A nanobody against ClpXP protease specificity-enhancing factor

Our target is the ClpXP protease specificity-enhancing factor from Betaproteobacteria: MDKKKPYLIKAIYDWCLNENTTPFLTVRLNGKSVVPIQFINEAEITLNISASATNGLSFNENDISFKARFNGIEEYLSIDYIEITAIFSKEDGDGLLFEVNTNNESSKQNSYKNSHLKVIK

Our starting nanobody, numbered sequentially along its chain: QVQLQESGGGLVQAGGSLRLSCAASGYSISDLDMGWYRQAPGKEREFVAAINRGGGTNYADSVKGRFTISRDNAKNTVYLQMNSLKPEDTAVYYCAAADVSPPRKYYWGQGTQVTVSS

The two are predicted to dock like this:
């Protein structure tokens, strides 16, 4: 994992807080993150990590951990930084994209990338 | 290693009910999140219902109000009560279990066929 990635993610998160905007994470699931069971068939998920959407949000050494509600039920999440593909402002659509190393897949173009987001390696 | 065995599937008329069971072995379900997925022919497997270790439940919109997931930790079994069945519910139903600790592991049953005739 790029050692700068956790710092870049935190910087965009803090920017969203200062601008009173909603930080969204996009996560490509590949076995390192802990997510609710309803998402186990999803290749990628998008998460609202704003203070109003989370409880106990923590930026740890290797993951972001928090509780969040899904259909009114509070669930625990642990998102490994290596699986984060984007952090961005919901309202502005601006933020950072990250390349994710997947040992089990051939290199693929990600067709759903937001055109105003920038790739960070 | 968790082994999951579904039962209770079958043929039922629209408007009818079925109760699916998923018996687990090799692990206590008290330490697992449990759920049901289904797959109709030619379609992707889709989420149906989940029940976490604390008893919190979650449902797909298409089954809310008709299906109820429950767990019996003493019998190491999870259930799906399916009421008001529609032809669109026709699918193979799979029991799923998740160990939520990294590295995350998922376990699947072999599936049970549910067929709803009009």
């Amino acid at each position: 994992m790029d050692k700068k990635k956790p710092y870049l993610i935190k910087a965009i998160y803090d920017w969203c807080l200062n601008e009173n905007t909603t930080p969204f994470l996009t996560v490509r699931l590949n076995g390192k993150s802990v997510v609710p069971i309803q998402f186990i068939n999803e290749a990628e998920i998008t998460l609202n990590i704003s203070a109003s959407a989370t409880n106990g949000l923590s930026f740890n050494e290797n993951d972001i951990s928090f509780k969040a509600r899904f259909n009114g039920i509070e669930e625990y999440l642990s998102i490994d930084y290596i699986e984060i593909t984007a952090i961005f402002s919901k309202e502005d659509g601006d933020g950072l994209l990250f390349e994710v190393n997947t040992n089990n897949e051939s290199s693929k173009q990600n067709s759903y990338k937001n055109s105003h987001l920038k790739v960070i390696k | 290693q968790v082994q999951l065995q579904e039962s209770g599937g079958g043929l039922v008329q629209a408007g009818g009910s079925l109760r699916l069971s998923c018996a687990a072995s090799g692990y206590s379900i008290s330490d697992l999140d449990m759920g049901w997925y289904r797959q109709a022919p030619g379609k992707e497997r889709e989420f149906v219902a989940a029940i976490n270790r604390g008893g919190g439940t979650n449902y797909a919109d298409s089954v809310k109000g008709r299906f109820t997931i429950s767990r019996d930790n003493a019998k190491n079994t999870v259930y799906l009560q399916m009421n008001s069945l529609k032809p669109e519910d026709t699918a193979v139903y799979y029991c799923a279990a998740a160990d939520v600790s990294p590295p995350r592991k998922y376990y699947w049953g072999q599936g049970t066929q549910v067929t709803v005739s009009s």

No experiment stands behind the structures or binding outcomes here; they are all predictions.

Step 1. We begin with G56R in the binder's CDR2, which is predicted to be an affinity-reducing change. The glycine only grazes the target's I73, and with arginine in its place the binder has no reliable modelled pose. Perhaps a long, charged side chain does not fit, or the loop needs glycine's flexibility, but we have no new contacts to judge by. The starting design remains the current lead.

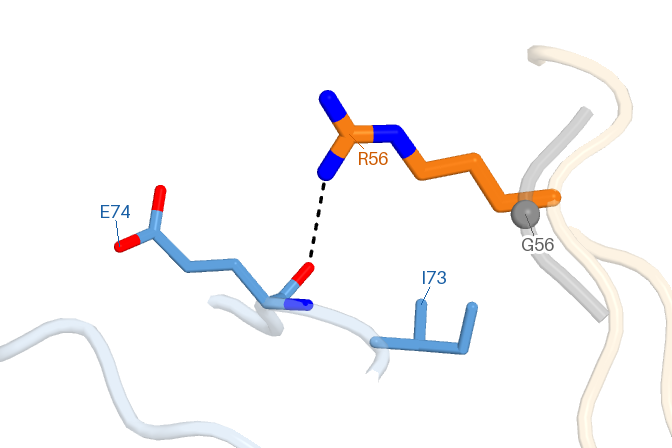
G56R beside the target's I73 and E74, with the old side chain in gray, the new one in orange and target residues in blue. The close-ups each come from a single predicted structure, whose polar contacts are dashed; the text follows the consensus of the predictions, so the two can differ.

Step 2. If we introduce R104H into CDR3, binding is predicted to improve. The arginine lies against the target's V34 and V35, hydrogen bonds to the V35 backbone, and makes a backbone-to-backbone bond with the target's G31. Histidine keeps only the contact with V34. But look elsewhere on the binder: Y106 now hydrogen bonds to the backbone of the target's S33 and V35, and N52 to that of E74. The shorter side chain may give Y106 access to this target loop. We carry H104 forward.

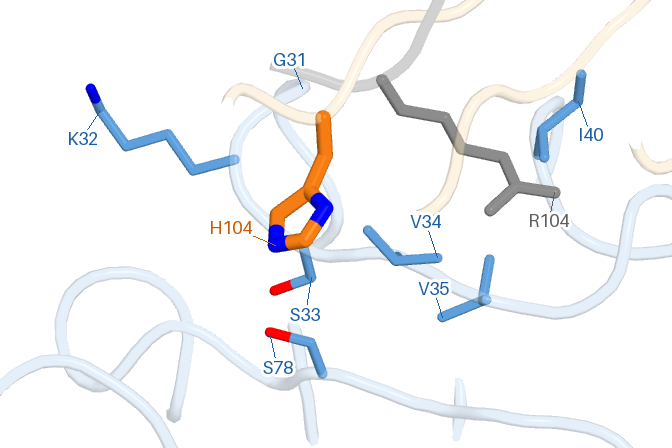
R104H with the target's G31 to V35, I40 and S78.

Step 3. With N52R in CDR2 and Y106I in CDR3, the modelled complex seems much more loosely bound. Arginine forms a salt bridge with the target's E75 and a hydrogen bond to Q38, but gives up asparagine's bond to the E74 backbone. Isoleucine still touches the target's I40, but has no hydroxyl, and the tyrosine's bonds to the S33 and V35 backbone disappear. We cannot divide the blame, though clearly a new salt bridge is no guarantee of a better prediction. We keep neither swap.

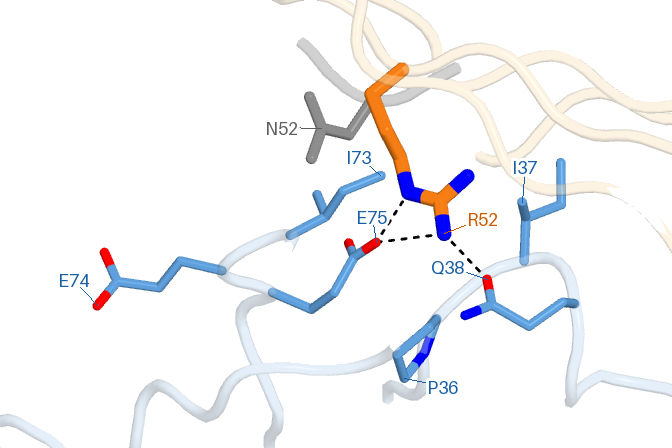
N52R near the target's Q38, I73, E74 and E75.

Step 4. Put simply, K105R in CDR3 is expected to make this binder stick to the target about as well as before. Neither lysine nor arginine has a lasting contact with the target, and the positive charge is preserved, so the interface has little to notice. The current lead keeps its lysine.

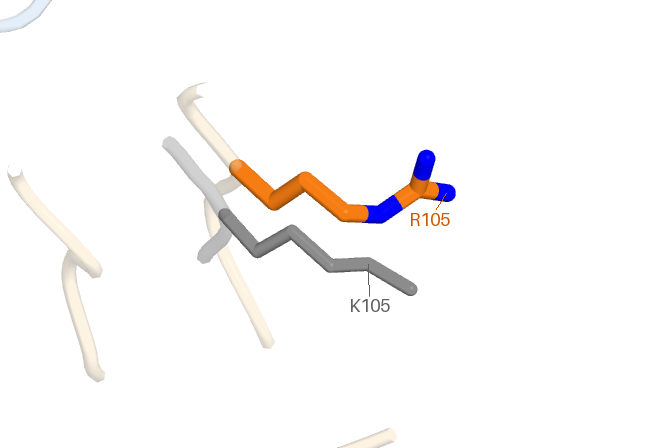
K105R, with no target residue near enough to be drawn.

Step 5. For the binder in complex with the target, V100F in CDR3 is a predicted affinity-enhancing change. Valine touches the target's V34 and Y76. Phenylalanine keeps those and reaches V35 and L77 too, spanning from a target loop to a strand. A broad, nonpolar ring plausibly covers this hydrophobic patch better. Around it, the binder's H104 meets the target's S78, and Y106 gains contact with V34 while losing its bond to S33. The binder's N58 also moves its hydrogen bond from the target's N71 to E75. This becomes the current lead.

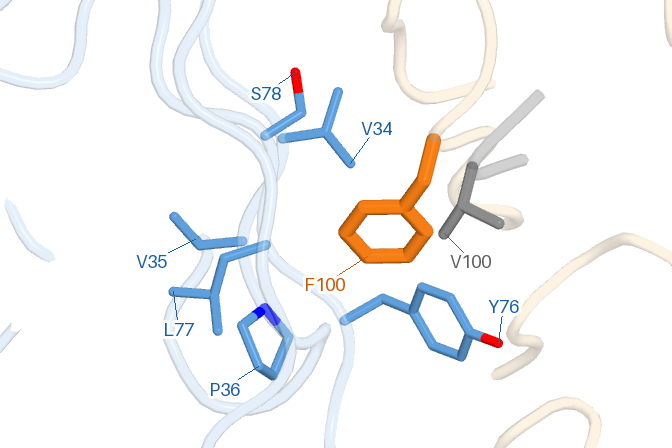
V100F among the target's V34, V35, P36, Y76, L77 and S78.

Step 6. If N58L goes into CDR2, we expect binding to weaken sharply. Asparagine rests on the target's Q38 and hydrogen bonds to E75. Leucine, similar in size, touches Q38 and N71 but cannot make that bond. The binder's Y37, F47 and A50 also lose their packing against the target's I37, although A96 gains some. My reading is that the amide suits these polar surroundings and helps seat the neighboring surface. We stay with asparagine.

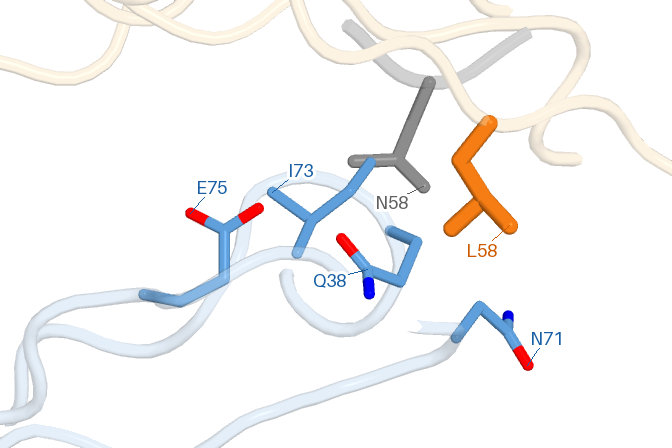
N58L with the target's Q38, N71, I73 and E75.

Step 7. With A96L and D99N, both in CDR3, the complex seems more tightly bound in the prediction. Alanine hardly reaches the target's I37, whereas leucine packs against this hydrophobic helix residue. Position 99 loses a negative charge and only brushes the target's V34, before and after. The binder's Y37 gives up its bond to the backbone of the target's I40. The leucine offers the more visible explanation, but the swaps arrive together, so neither can claim the gain. Both join the current lead.

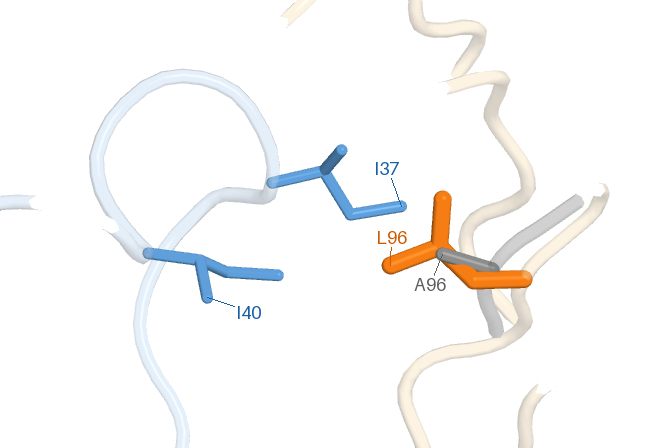
A96L next to the target's I37 and I40.

Step 8. In plain terms, Y106E in CDR3 is predicted to make the binder stick far less tightly. Tyrosine lies against the target's V34 and I40 and hydrogen bonds to the V35 backbone. Glutamate retains only the I40 contact, and the binder's F100 loses touch with V35 as well. A charged carboxylate is probably a poor match for these nonpolar side chains, and it cannot donate a hydrogen bond as tyrosine's hydroxyl can. We keep the tyrosine.

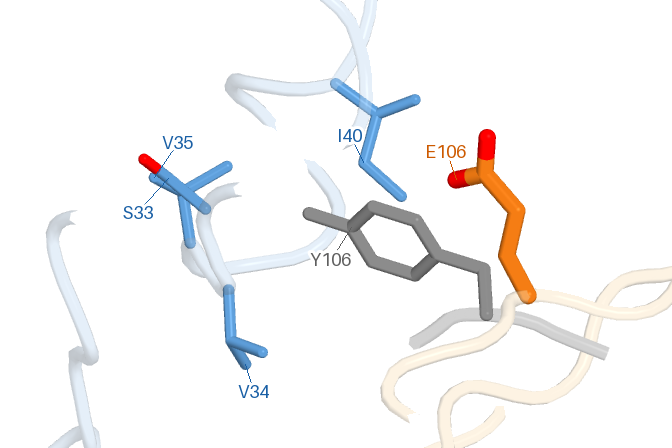
Y106E with the target's S33, V34, V35 and I40.

Step 9. In complex with the target, the CDR3 variant L96I is computed to be roughly affinity-neutral. Isoleucine packs against the target's I37 just as leucine does, although the binder's framework W108 loses contact with I40. Either branched hydrophobic side chain appears to serve here. With nothing gained, leucine stays.

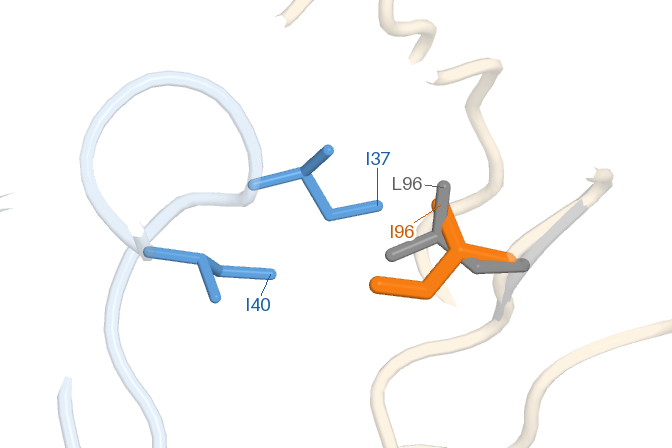
L96I next to the target's I37 and I40.

Step 10. If we put K105Y into CDR3, predicted binding weakens. Lysine and tyrosine alike only skim the target's V34. Elsewhere the binder even adds interactions: H104 touches V34 and hydrogen bonds to the target's D63, and Y37 regains its bond to the I40 backbone. So the contacts do not explain this result. Since arginine was tolerated, the positive charge may matter, but that is a guess. The current lead is unchanged.

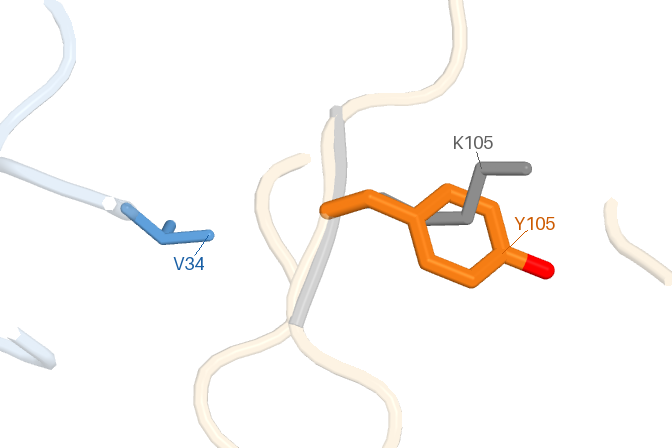
K105Y near the target's V34.

Step 11. With N58F in CDR2 and F100V in CDR3, the predicted complex looks far more loosely bound. The new ring at 58 touches the target's Q38, F70, I73 and E75, but the hydrogen bond to E75 is gone. At 100, valine holds only the target's Y76, letting go of V34, V35 and L77. Each swap removes an interaction that seemed useful earlier, and this pair alone cannot tell us which costs more. Neither is carried forward.

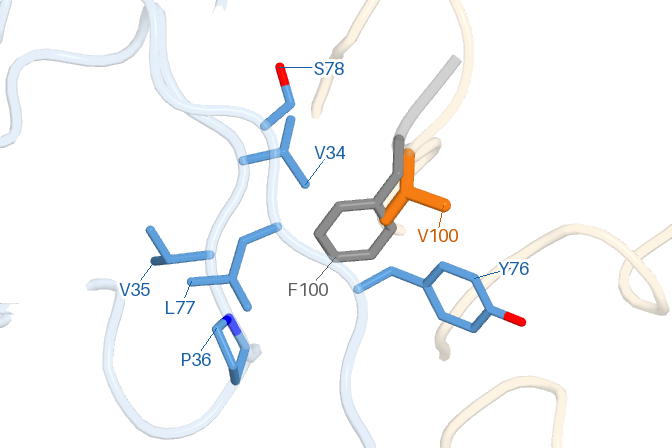
F100V among the target's V34, V35, P36, Y76, L77 and S78.

Step 12. Simply put, D33E in CDR1 together with F100V in CDR3 is expected to make the binder stick much less tightly. The binder's D33 sits near the target's E75, negative beside negative, and glutamate leaves that pairing unresolved. Valine touches the target's V34 and Y76 but misses V35 and L77. In CDR2, N52 loses its bond to the target's E75, and R53 its contact with Y76. Losing the ring probably contributes, given step 5, but we cannot separate out the effect of D33E. We keep the current lead.

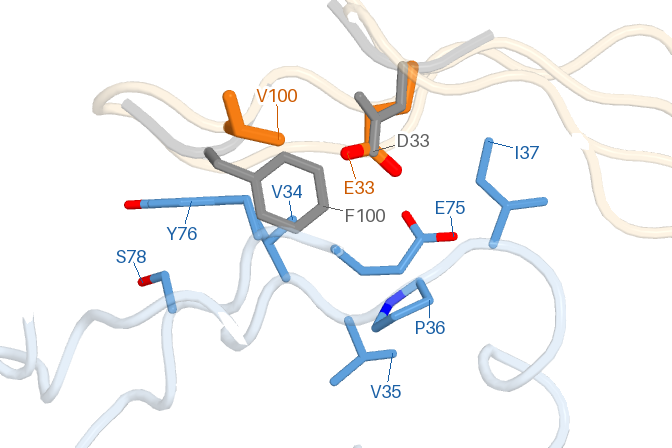
F100V and D33E with the target's V34 to I37, E75, Y76 and S78.

Step 13. For the binder against this target, F100P in CDR3 is modelled as an affinity-reducing change. Of the target residues that phenylalanine covers, V34, V35, Y76 and L77, proline reaches only Y76, and the binder's R53 slips off that same tyrosine. Proline also constrains the backbone, but the simplest inference covers valine too: a small side chain cannot span this patch. F100 stays.

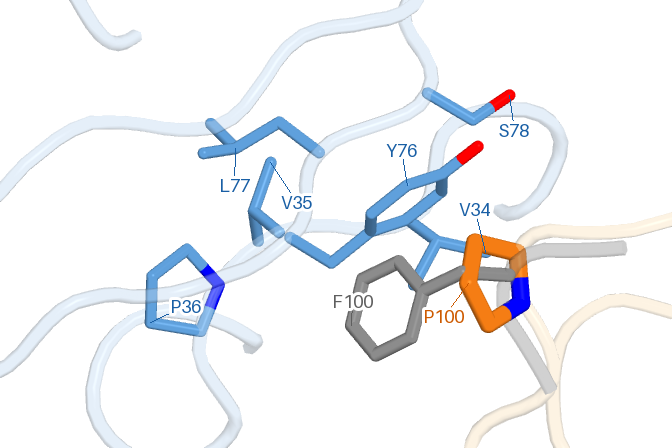
F100P among the target's V34, V35, P36, Y76, L77 and S78.

Step 14. If N58F is introduced into CDR2 by itself, binding is predicted to weaken. Phenylalanine again spreads over the target's Q38, F70, I73 and E75 at the expense of the hydrogen bond to E75. Like leucine, it suggests that nonpolar contact does not make up for the amide. The drop is smaller than in step 11, which implies that F100V added to the loss there. We retain N58.

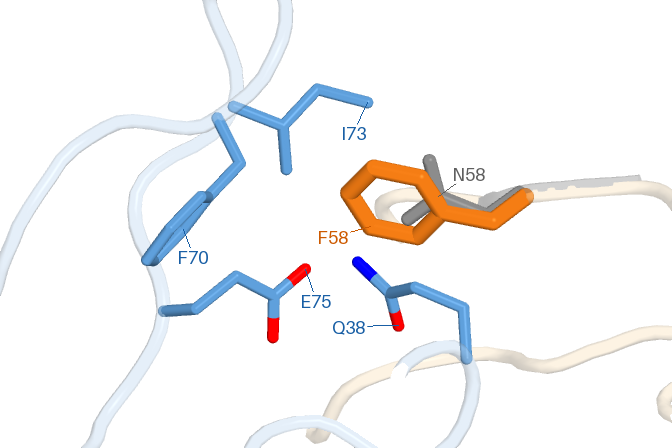
N58F with the target's Q38, F70, I73 and E75.

Step 15. With L96I and A98L in CDR3, the complex seems much more loosely bound in the model. Both positions still touch the target's I37, and the larger L98 also reaches V34. However, the binder's F100, R53 and N52 lose their interactions with the target's V35, Y76 and E75, respectively. Because L96I alone was neutral, suspicion falls on A98L, alone or in combination: its bulk may push nearby residues out of place. Neither swap is kept.

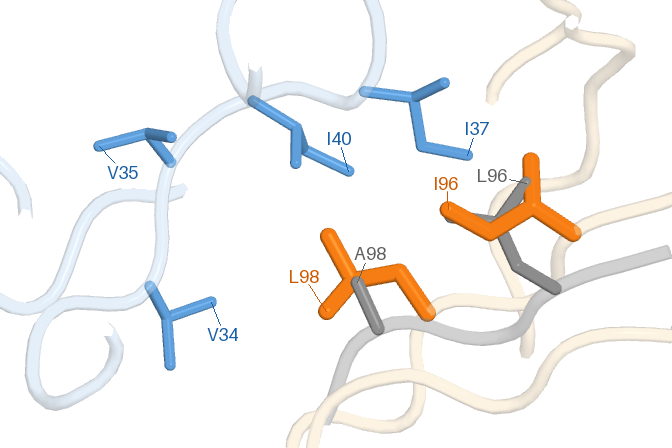
A98L and L96I with the target's V34, V35, I37 and I40.

Step 16. Put simply, G35S in CDR1 with A50Y in CDR2 is predicted to make the binder stick far less tightly. In the current lead, the glycine just brushes the target's I37 and the alanine packs against it. With both enlarged, no dependable pose emerges. Crowding around I37 is plausible, but we can neither see it directly nor assign it to one swap. We keep the small residues.

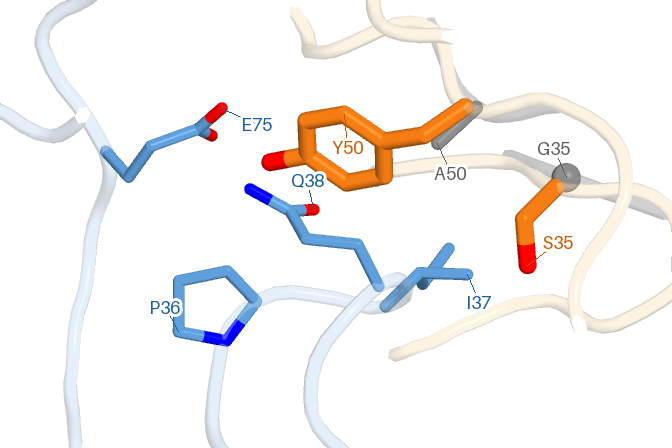
A50Y and G35S, laid onto the earlier design's pose, with the target's P36, I37, Q38 and E75.

Our best design, then, is the one from step 7, carrying A96L, D99N, V100F and R104H. It is predicted to bind far better than the start, with a confidently modelled interface.

Here is its sequence: QVQLQESGGGLVQAGGSLRLSCAASGYSISDLDMGWYRQAPGKEREFVAAINRGGGTNYADSVKGRFTISRDNAKNTVYLQMNSLKPEDTAVYYCLAANFSPPHKYYWGQGTQVTVSS

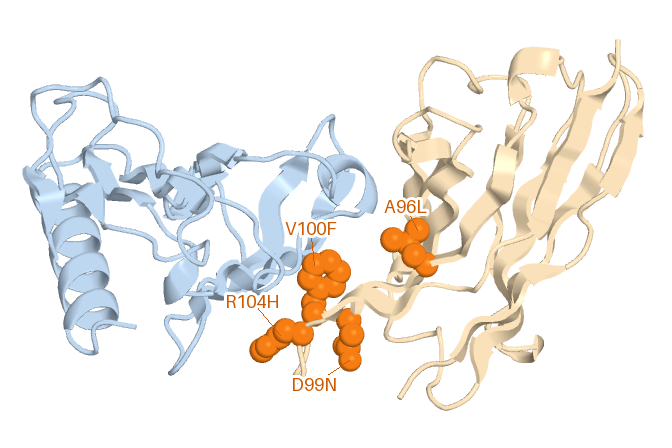
The whole final complex, with the target in pale blue, the binder in pale orange and the side chains that differ from the start as orange spheres.

So what does this target want? The predictions favor hydrophobic cover for its helix residues I37 and I40, supplied by the binder's framework Y37, F47 and W108, with leucine or isoleucine at 96. They favor a large aromatic at binder position 100, spanning the target's V34, V35, Y76 and L77, and tyrosine at 106, combining packing with a bond to the V35 backbone. At 104, histidine is preferred to arginine. By the target's E74 and E75, the favored design keeps hydrogen-bonding asparagines at 52 and 58, with the clearer evidence at 58.

The predictions argue against shrinking binder residue 100, making 58 hydrophobic, or placing glutamate at 106, arginine at 56 or tyrosine at 105. More tentatively, since those swaps came in pairs, they favor keeping 35, 50 and 98 small, leaving room for the target's I37.